The starting design is a nanobody that sits against DndE, a DNA sulfur modification protein from Eubacteriales, using its three CDR loops and a little of its framework. Every structure and outcome here is computed, not measured.

The target sequence is: MGFRLKTSKKTKEIFEEIGKSSNLKPFALSKIAVSLSLKDKTSIDDYENNDIDGLELQRSTVTGEFDAIFKALIEVNLNRNIDDDEYYPHYMKLHMDRGAELLLNRYKYSGGNLEKFLRNALNKGDANL

The starting nanobody is: QVQLVESGGGLVQPGGSLRLSCAASGFTISEKAVTWVRQAPGKGPEWIATIYPQNLKDYDDSTKGRFTISRDNAKNTLYLQMTSLKPEDTALYYCAKLKEGAKLSTNLDKYYRGPGTQVTVSS

The two are predicted to dock like this:
């Protein structure tokens, strides 16, 4: 029955670790991760992650009222239109997994300022460059 | 125009193997998500497996480990390799591709699909 987004196992582990220390829920972390990935200059088509053994996320939970905006942002990032099942779950999953890796790297280098880092990441997207 | 034509079905004994094919035209099979669906008599449609660009594959739990989805980009053809076949695998098998502009749905009217190929597993 599966049109749920399935993350990599690593993404599940990252969200669990950061969620414990930040009191952020997986759906908030998923939006932050996707936003970080969309700002990354490397094409998402060069990223490959076929691990689907992580979290199973429903579309309404991940995107909420911003579903059309996320699809548009992903299409702009790709510079092409995509079918709805390419957008979700496929490209959203890739952006989430890549974004989780980016988030972990920034979390590791934030020191005792995790809350500040996450607040700046949500506001600017390039916090603590 | 998008067309999908399934083949390779037939009668097979329990424990046997079968490889289904889905010849696609009107789109490039490597660039789209494409799905195998089956429907047994008196039952609703059942999603079996989907292959995505970059070869990401997702399988229904009921056939995981026994069925493998793949594609041959040079032939623009989707495959379903079935092994360890059981009587409950008896069904009409077809491939499906979401229509352009359609929102992702379990409603098969939103998909292009072929006429299907019959798989019958019995002694």
């Amino acid at each position: 029955m599966g049109f749920r987004l399935k993350t990599s196992k690593k993404t599940k582990e990252i969200f669990e670790e950061i969620g414990k220390s930040s009191n952020l829920k997986p759906f908030a972390l998923s939006k932050i991760a996707v936003s970080l990935s969309l700002k990354d200059k490397t094409s998402i088509d060069d990223y490959e992650n076929n691990d689907i053994d992580g979290l199973e996320l429903q579309r309404s939970t991940v995107t909420g009222e911003f579903d059309a905006i996320f699809k548009a942002l992903i299409e702009v990032n790709l510079n092409r239109n995509i079918d709805d099942d390419e957008y979700y779950p496929h490209y959203m999953k890739l952006h989430m997994d890549r974004g989780a890796e980016l988030l972990l790297n920034r979390y590791k280098y934030s020191g005792g300022n995790l809350e500040k880092f996450l607040r700046n990441a949500l506001n600017k997207g390039d916090a603590n460059l | 125009q998008v067309q999908l034509v399934e083949s390779g079905g037939g009668l097979v004994q329990p424990g046997g193997s079968l490889r289904l094919s889905c010849a696609a035209s009107g789109f490039t099979i490597s660039e789209k998500a494409v799905t195998w669906v089956r429907q047994a008599p008196g039952k609703g449609p059942e999603w079996i497996a989907t292959i995505y660009p970059q070869n990401l594959k997702d399988y229904d739990d009921s056939t995981k480990g026994r069925f493998t989805i793949s594609r041959d980009n040079a032939k623009n053809t989707l495959y379903l390799q079935m092994t360890s076949l059981k009587p409950e695998d008896t069904a009409l098998y077809y491939c499906a591709k979401l229509k352009e502009g359609a929102k992702l749905s379990t409603n098969l009217d939103k998909y292009y699909r072929g006429p299907g190929t019959q798989v019958t597993v019995s002694s």

Numbering runs sequentially along each chain and follows no antibody scheme. The binder's CDR2 lies over target P89 and H90, while K32 in CDR1 and K97 and L98 in CDR3 meet the target's acidic stretch from D83 to E86. Binder W47, L104 and T106 gather around target F3. Each mutant is built from, and compared with, the best design so far, called the parent.

What happens when Y52V puts a valine in CDR2? It is predicted to weaken binding greatly. The tyrosine rests against target P89 and H90, whereas the mutant cannot be placed reliably. A short, branched side chain probably cannot cover the same surface as the ring.

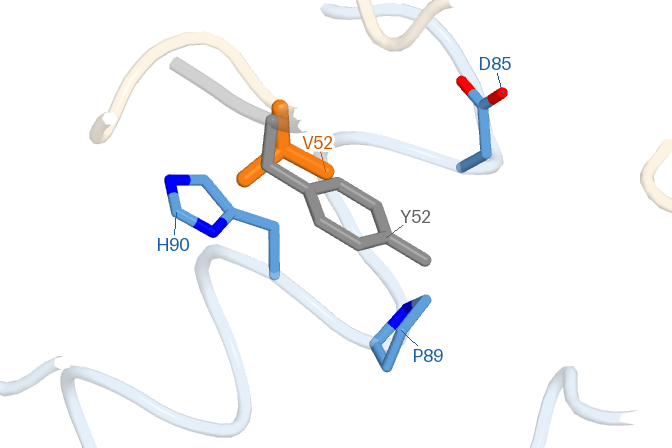
Y52V is laid onto the parent's pose, with the old side chain gray, the new one orange, and target D85, P89 and H90 blue. Only one of the repeated predictions is pictured each time, with dashes for its possible hydrogen bonds; the description keeps to bonds found in a majority of the models.

How does L98Q, in CDR3, fare? This replacement is expected to hurt badly. Leucine lies against target D84 and D85, and with glutamine no dependable arrangement emerges. Acidic neighbours do not necessarily call for a polar partner.

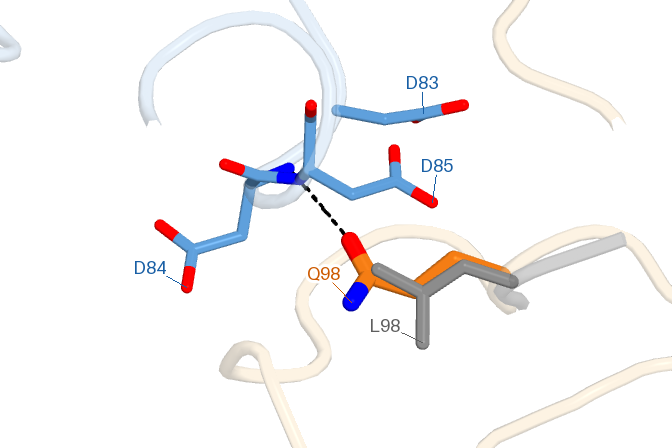
L98Q is shown with target D83, D84 and D85.

What about the shorter amide of L98N? It is predicted to weaken binding, though less severely. Asparagine only grazes target D83, D84 and D85, and a new contact between binder T50 and target F3 apparently does not make up for the leucine's lost packing.

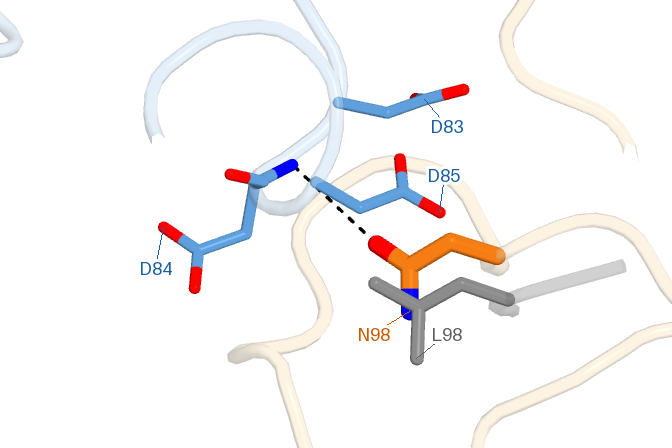
L98N appears beside target D83, D84 and D85.

What if Q54H in CDR2 and K97H in CDR3 come together? The pair is expected to hurt a great deal. In the parent, Q54 hydrogen-bonds to target D45 and H90, and K97 forms a salt bridge with target D83. The mutant has no trustworthy placement. Histidine, being mostly uncharged, could forfeit that bridge, but neither replacement can be blamed alone.

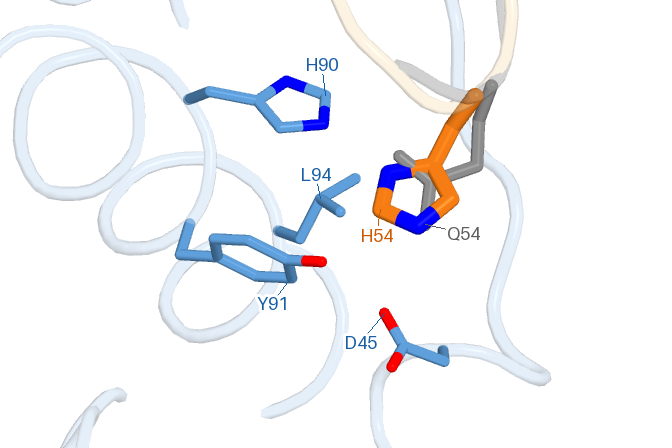
Q54H is overlaid on the parent's pose near target D45, H90, Y91 and L94.

How does a positive charge in CDR3, through L98R, turn out? It is predicted to weaken binding sharply. The leucine's fit against target D84 and D85 gives way to an uncertain complex, despite the complementary charge. Together with the amide mutants, this suggests that the site prefers leucine's shape and nonpolar surface.

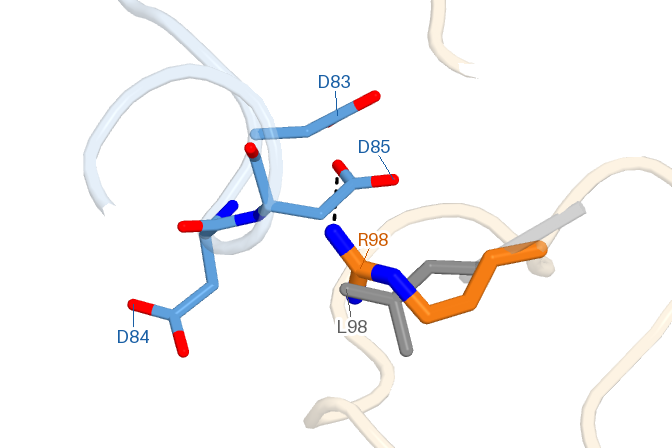
L98R is drawn with target D83, D84 and D85.

Does E31D, which shortens an acid in CDR1, matter? Predicted binding stays about the same, and the parent is retained. Either side chain merely brushes target E86, so there seems little to gain or lose.

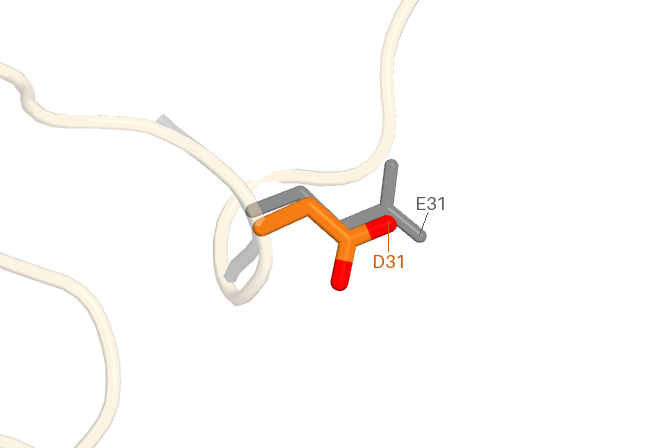
E31D is shown with no target residue near enough to draw.

What comes of combining A33K in CDR1 with S105L in CDR3? Together they are expected to hurt severely. The original alanine just reaches target D85 and the serine just reaches target F3, while the mutant's position is unclear. Added bulk may crowd the interface, but the two effects cannot be separated.

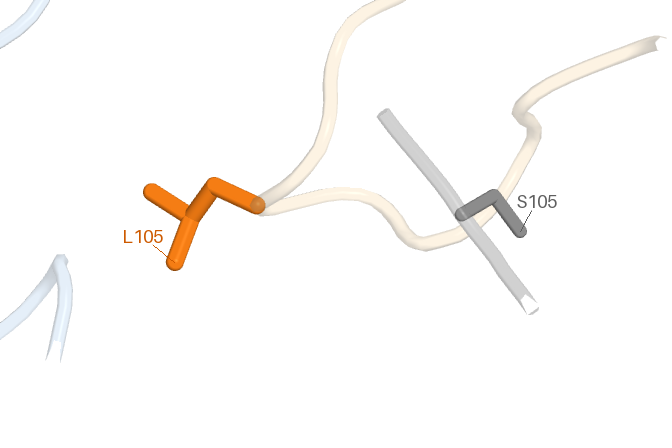
S105L is laid onto the parent's pose, with no target residue in drawing range.

And Y111R, toward the end of CDR3? It is predicted to weaken binding. Tyrosine skims target F3, whereas arginine finds no lasting partner and the nanobody sits differently. So faint an original contact does not explain the shift.

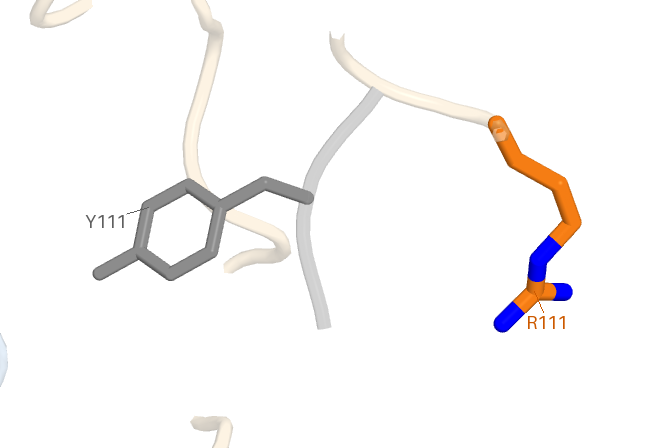
Y111R is shown with the parent laid onto the new pose and no target residue close enough to draw.

What does P53A do in CDR2? It is predicted to strengthen binding, and this mutant becomes the parent. Proline leans on target H90 and hydrogen-bonds to it through the backbone. Alanine gives up the packing, keeps that bond and adds a backbone bond to target E86, although binder L56 leaves target I52. Unlike proline, alanine has a backbone NH to donate, which plausibly accounts for the gain.

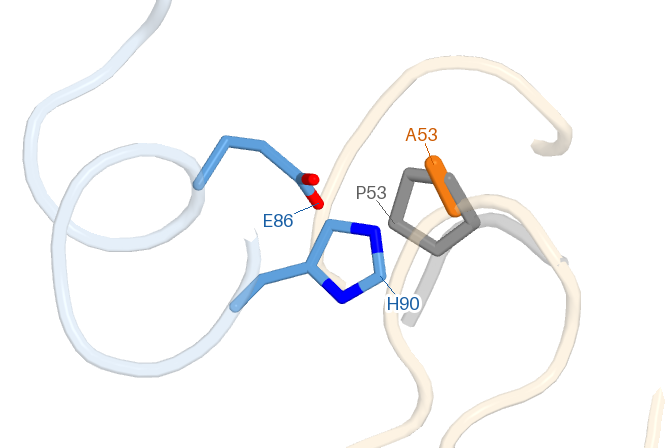
P53A is shown with target E86 and H90.

With A53 in place, how does neighbouring Y52S fare? It is expected to hurt greatly. The ring's contacts with target P89 and H90 vanish, and the nanobody adopts another pose, in which serine hydrogen-bonds to target E101. A hydroxyl alone seems a poor substitute for tyrosine.

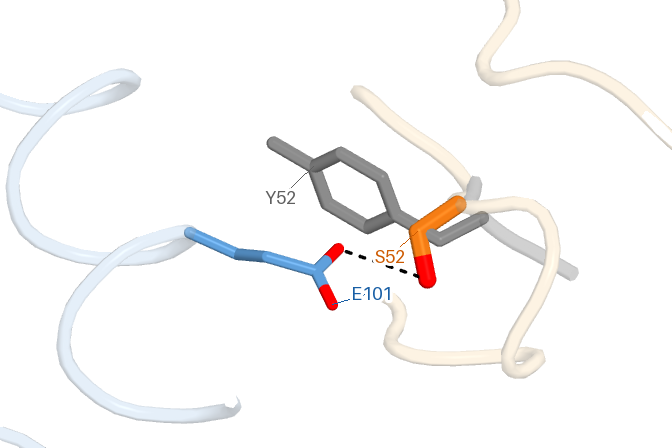
Y52S appears near target E101, with the parent laid onto the new pose.

What does A33V change in CDR1? It is expected to make little difference and is not carried forward. In this parent, alanine rests on target D85 and makes a backbone hydrogen bond to target E86. Valine touches both but lacks the bond, perhaps an even trade.

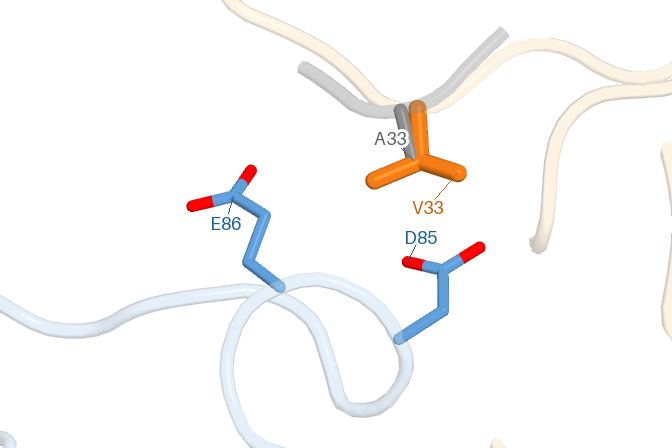
A33V is drawn beside target D85 and E86.

What follows when L56F adds a ring to CDR2? The replacement is predicted to weaken binding markedly. Leucine sits against target N50 and H90, while phenylalanine meets target I52 and K93 instead. Binder Q54 also loses its hydrogen bond to the backbone of target D45, suggesting that the larger side chain disturbs the loop's seating.

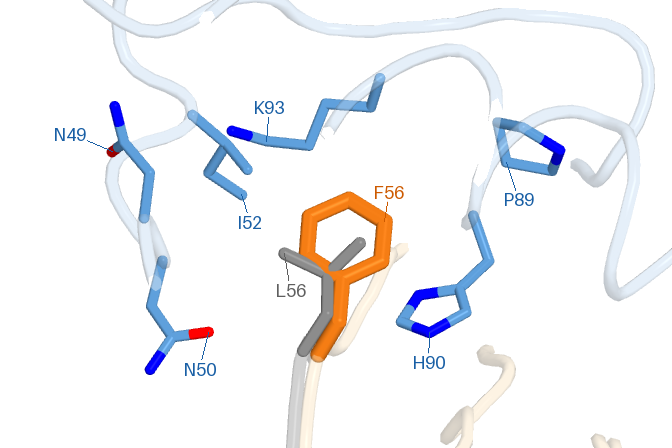
L56F is shown among target N49, N50, I52, P89, H90 and K93.

How about Q54K, in the same loop? It is expected to help, and it joins P53A in the parent. Glutamine hydrogen-bonds to the side chain and backbone of target D45. Lysine keeps the backbone bond, forms a salt bridge with target E48 and lies along target H90, Y91 and L94. Its hydrocarbon stem and charged tip seem to suit this partly nonpolar, partly acidic site, outweighing the loss of binder A53's bond to H90.

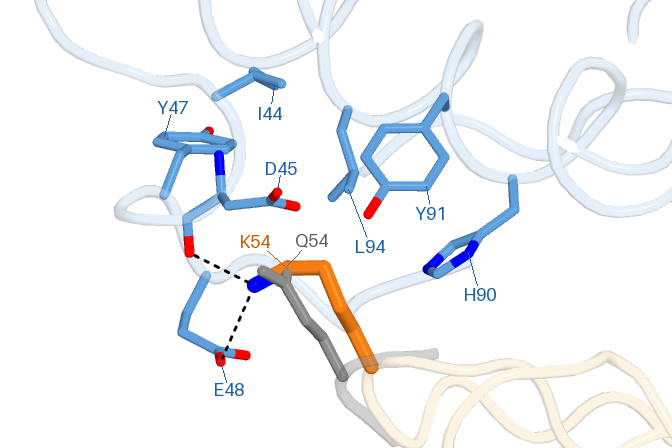
Q54K is shown with target I44, D45, Y47, E48, H90, Y91 and L94.

What if that position changes again, through K54N? Binding is predicted to weaken drastically. Asparagine touches and hydrogen-bonds to target H90, but the links to target D45, E48, Y91 and L94 are gone. It probably lacks the reach of glutamine and lysine, as well as lysine's charge.

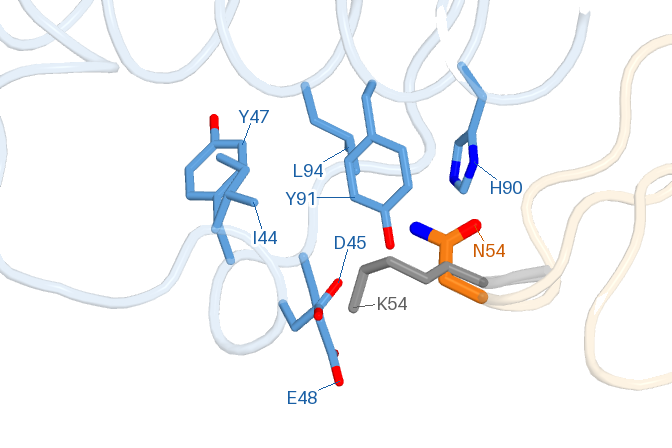
K54N is drawn amid target I44, D45, Y47, E48, H90, Y91 and L94.

How does Y52V behave now that CDR2 carries A53 and K54? Once more it is expected to hurt badly. Tyrosine here covers target E86, P89 and H90, and valine leaves the complex without a reliable arrangement. The neighbouring gains do not appear to make the ring dispensable.

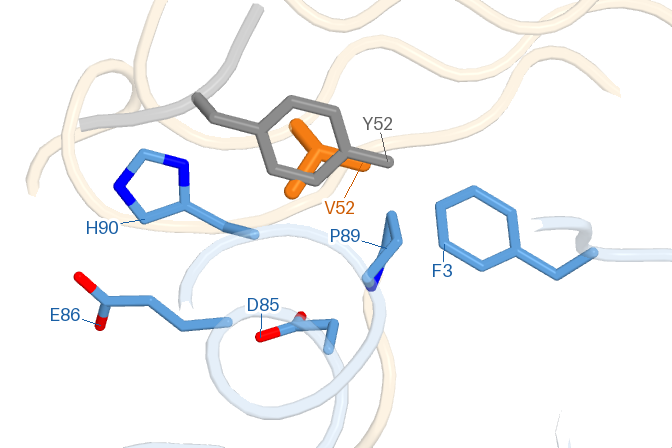
Y52V is shown with target F3, D85, E86, P89 and H90.

What is the effect of S105Y in CDR3? It is predicted to weaken binding. Serine has no consistent target partner in this parent, and tyrosine only brushes target M1. These contacts leave the loss unexplained.

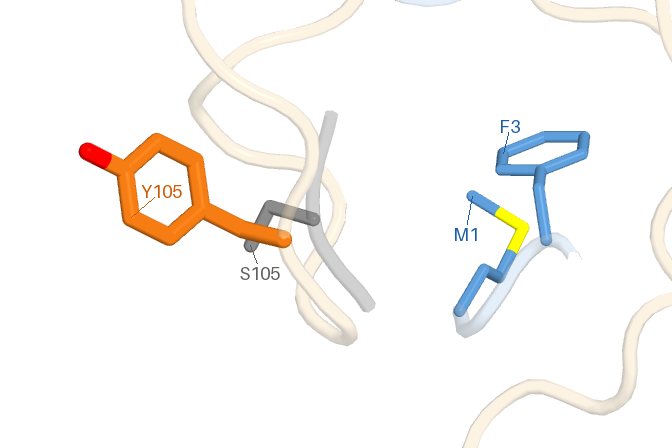
S105Y appears with target M1 and F3.

What happens when K32H in CDR1 accompanies D58Q in CDR2? The pair is predicted to strengthen binding, and both are kept. At binder position 32, a salt bridge with target D83 becomes a hydrogen bond. Position 58 trades its packing and salt bridge with target K6 for contact with target F3 and a hydrogen bond to the backbone of target R4. Binder K54 also gains a backbone bond to target N50, while binder L104 leaves F3. The new contacts may outweigh the lost charge pairs, but neither replacement can be credited separately.

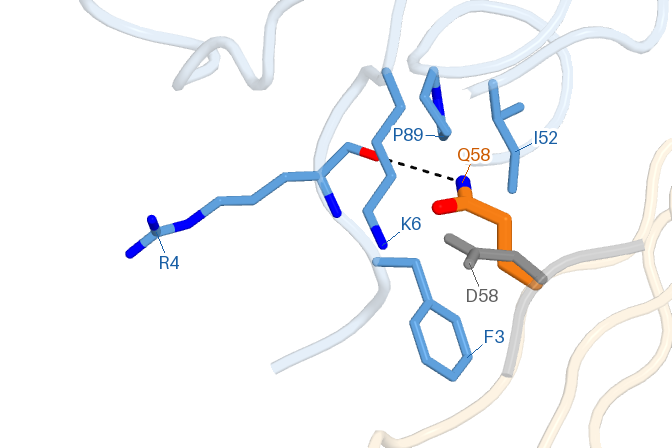
D58Q is shown with target F3, R4, K6, I52 and P89.

The best design overall carries K32H, P53A, Q54K and D58Q. It is predicted to bind far more strongly than the starting nanobody, and its interface is modelled with confidence.

Its sequence is: QVQLVESGGGLVQPGGSLRLSCAASGFTISEHAVTWVRQAPGKGPEWIATIYAKNLKQYDDSTKGRFTISRDNAKNTLYLQMTSLKPEDTALYYCAKLKEGAKLSTNLDKYYRGPGTQVTVSS

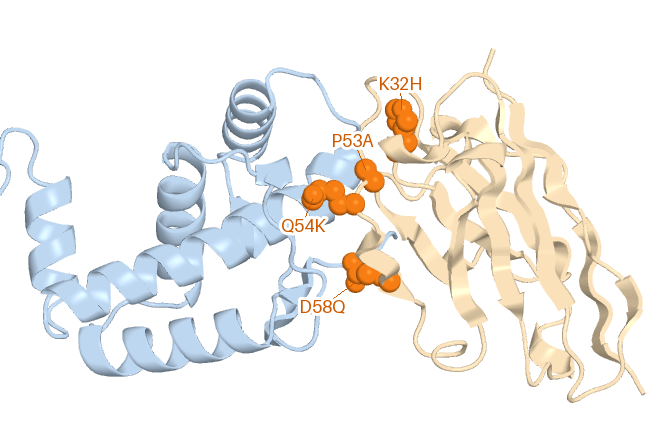
The whole final complex shows the target in pale blue and the binder in pale orange, with the side chains of K32H, P53A, Q54K and D58Q as orange spheres.

Against this target, the predictions favor a CDR2 fitted closely around target H90. On the binder, that means tyrosine at 52 to cover target P89 and H90, alanine at 53 with its backbone free to bond to target E86, and leucine at 56. Position 54 does best with a long, positive side chain that lies along target Y91 and L94 and reaches target E48.

Along the acidic stretch, the favored binder keeps leucine at 98 against target D84 and D85, and retains K97 opposite target D83. Binder H32 and Q58 are favored as a pair, with Q58 joining W47 and T50 around target F3. The predictions argue against small side chains at 52, asparagine at 54, phenylalanine at 56, polar or charged replacements at 98, bulk at 105 and arginine at 111. Even beside the target's acids, they favor an added positive charge only where the whole side chain appears to fit.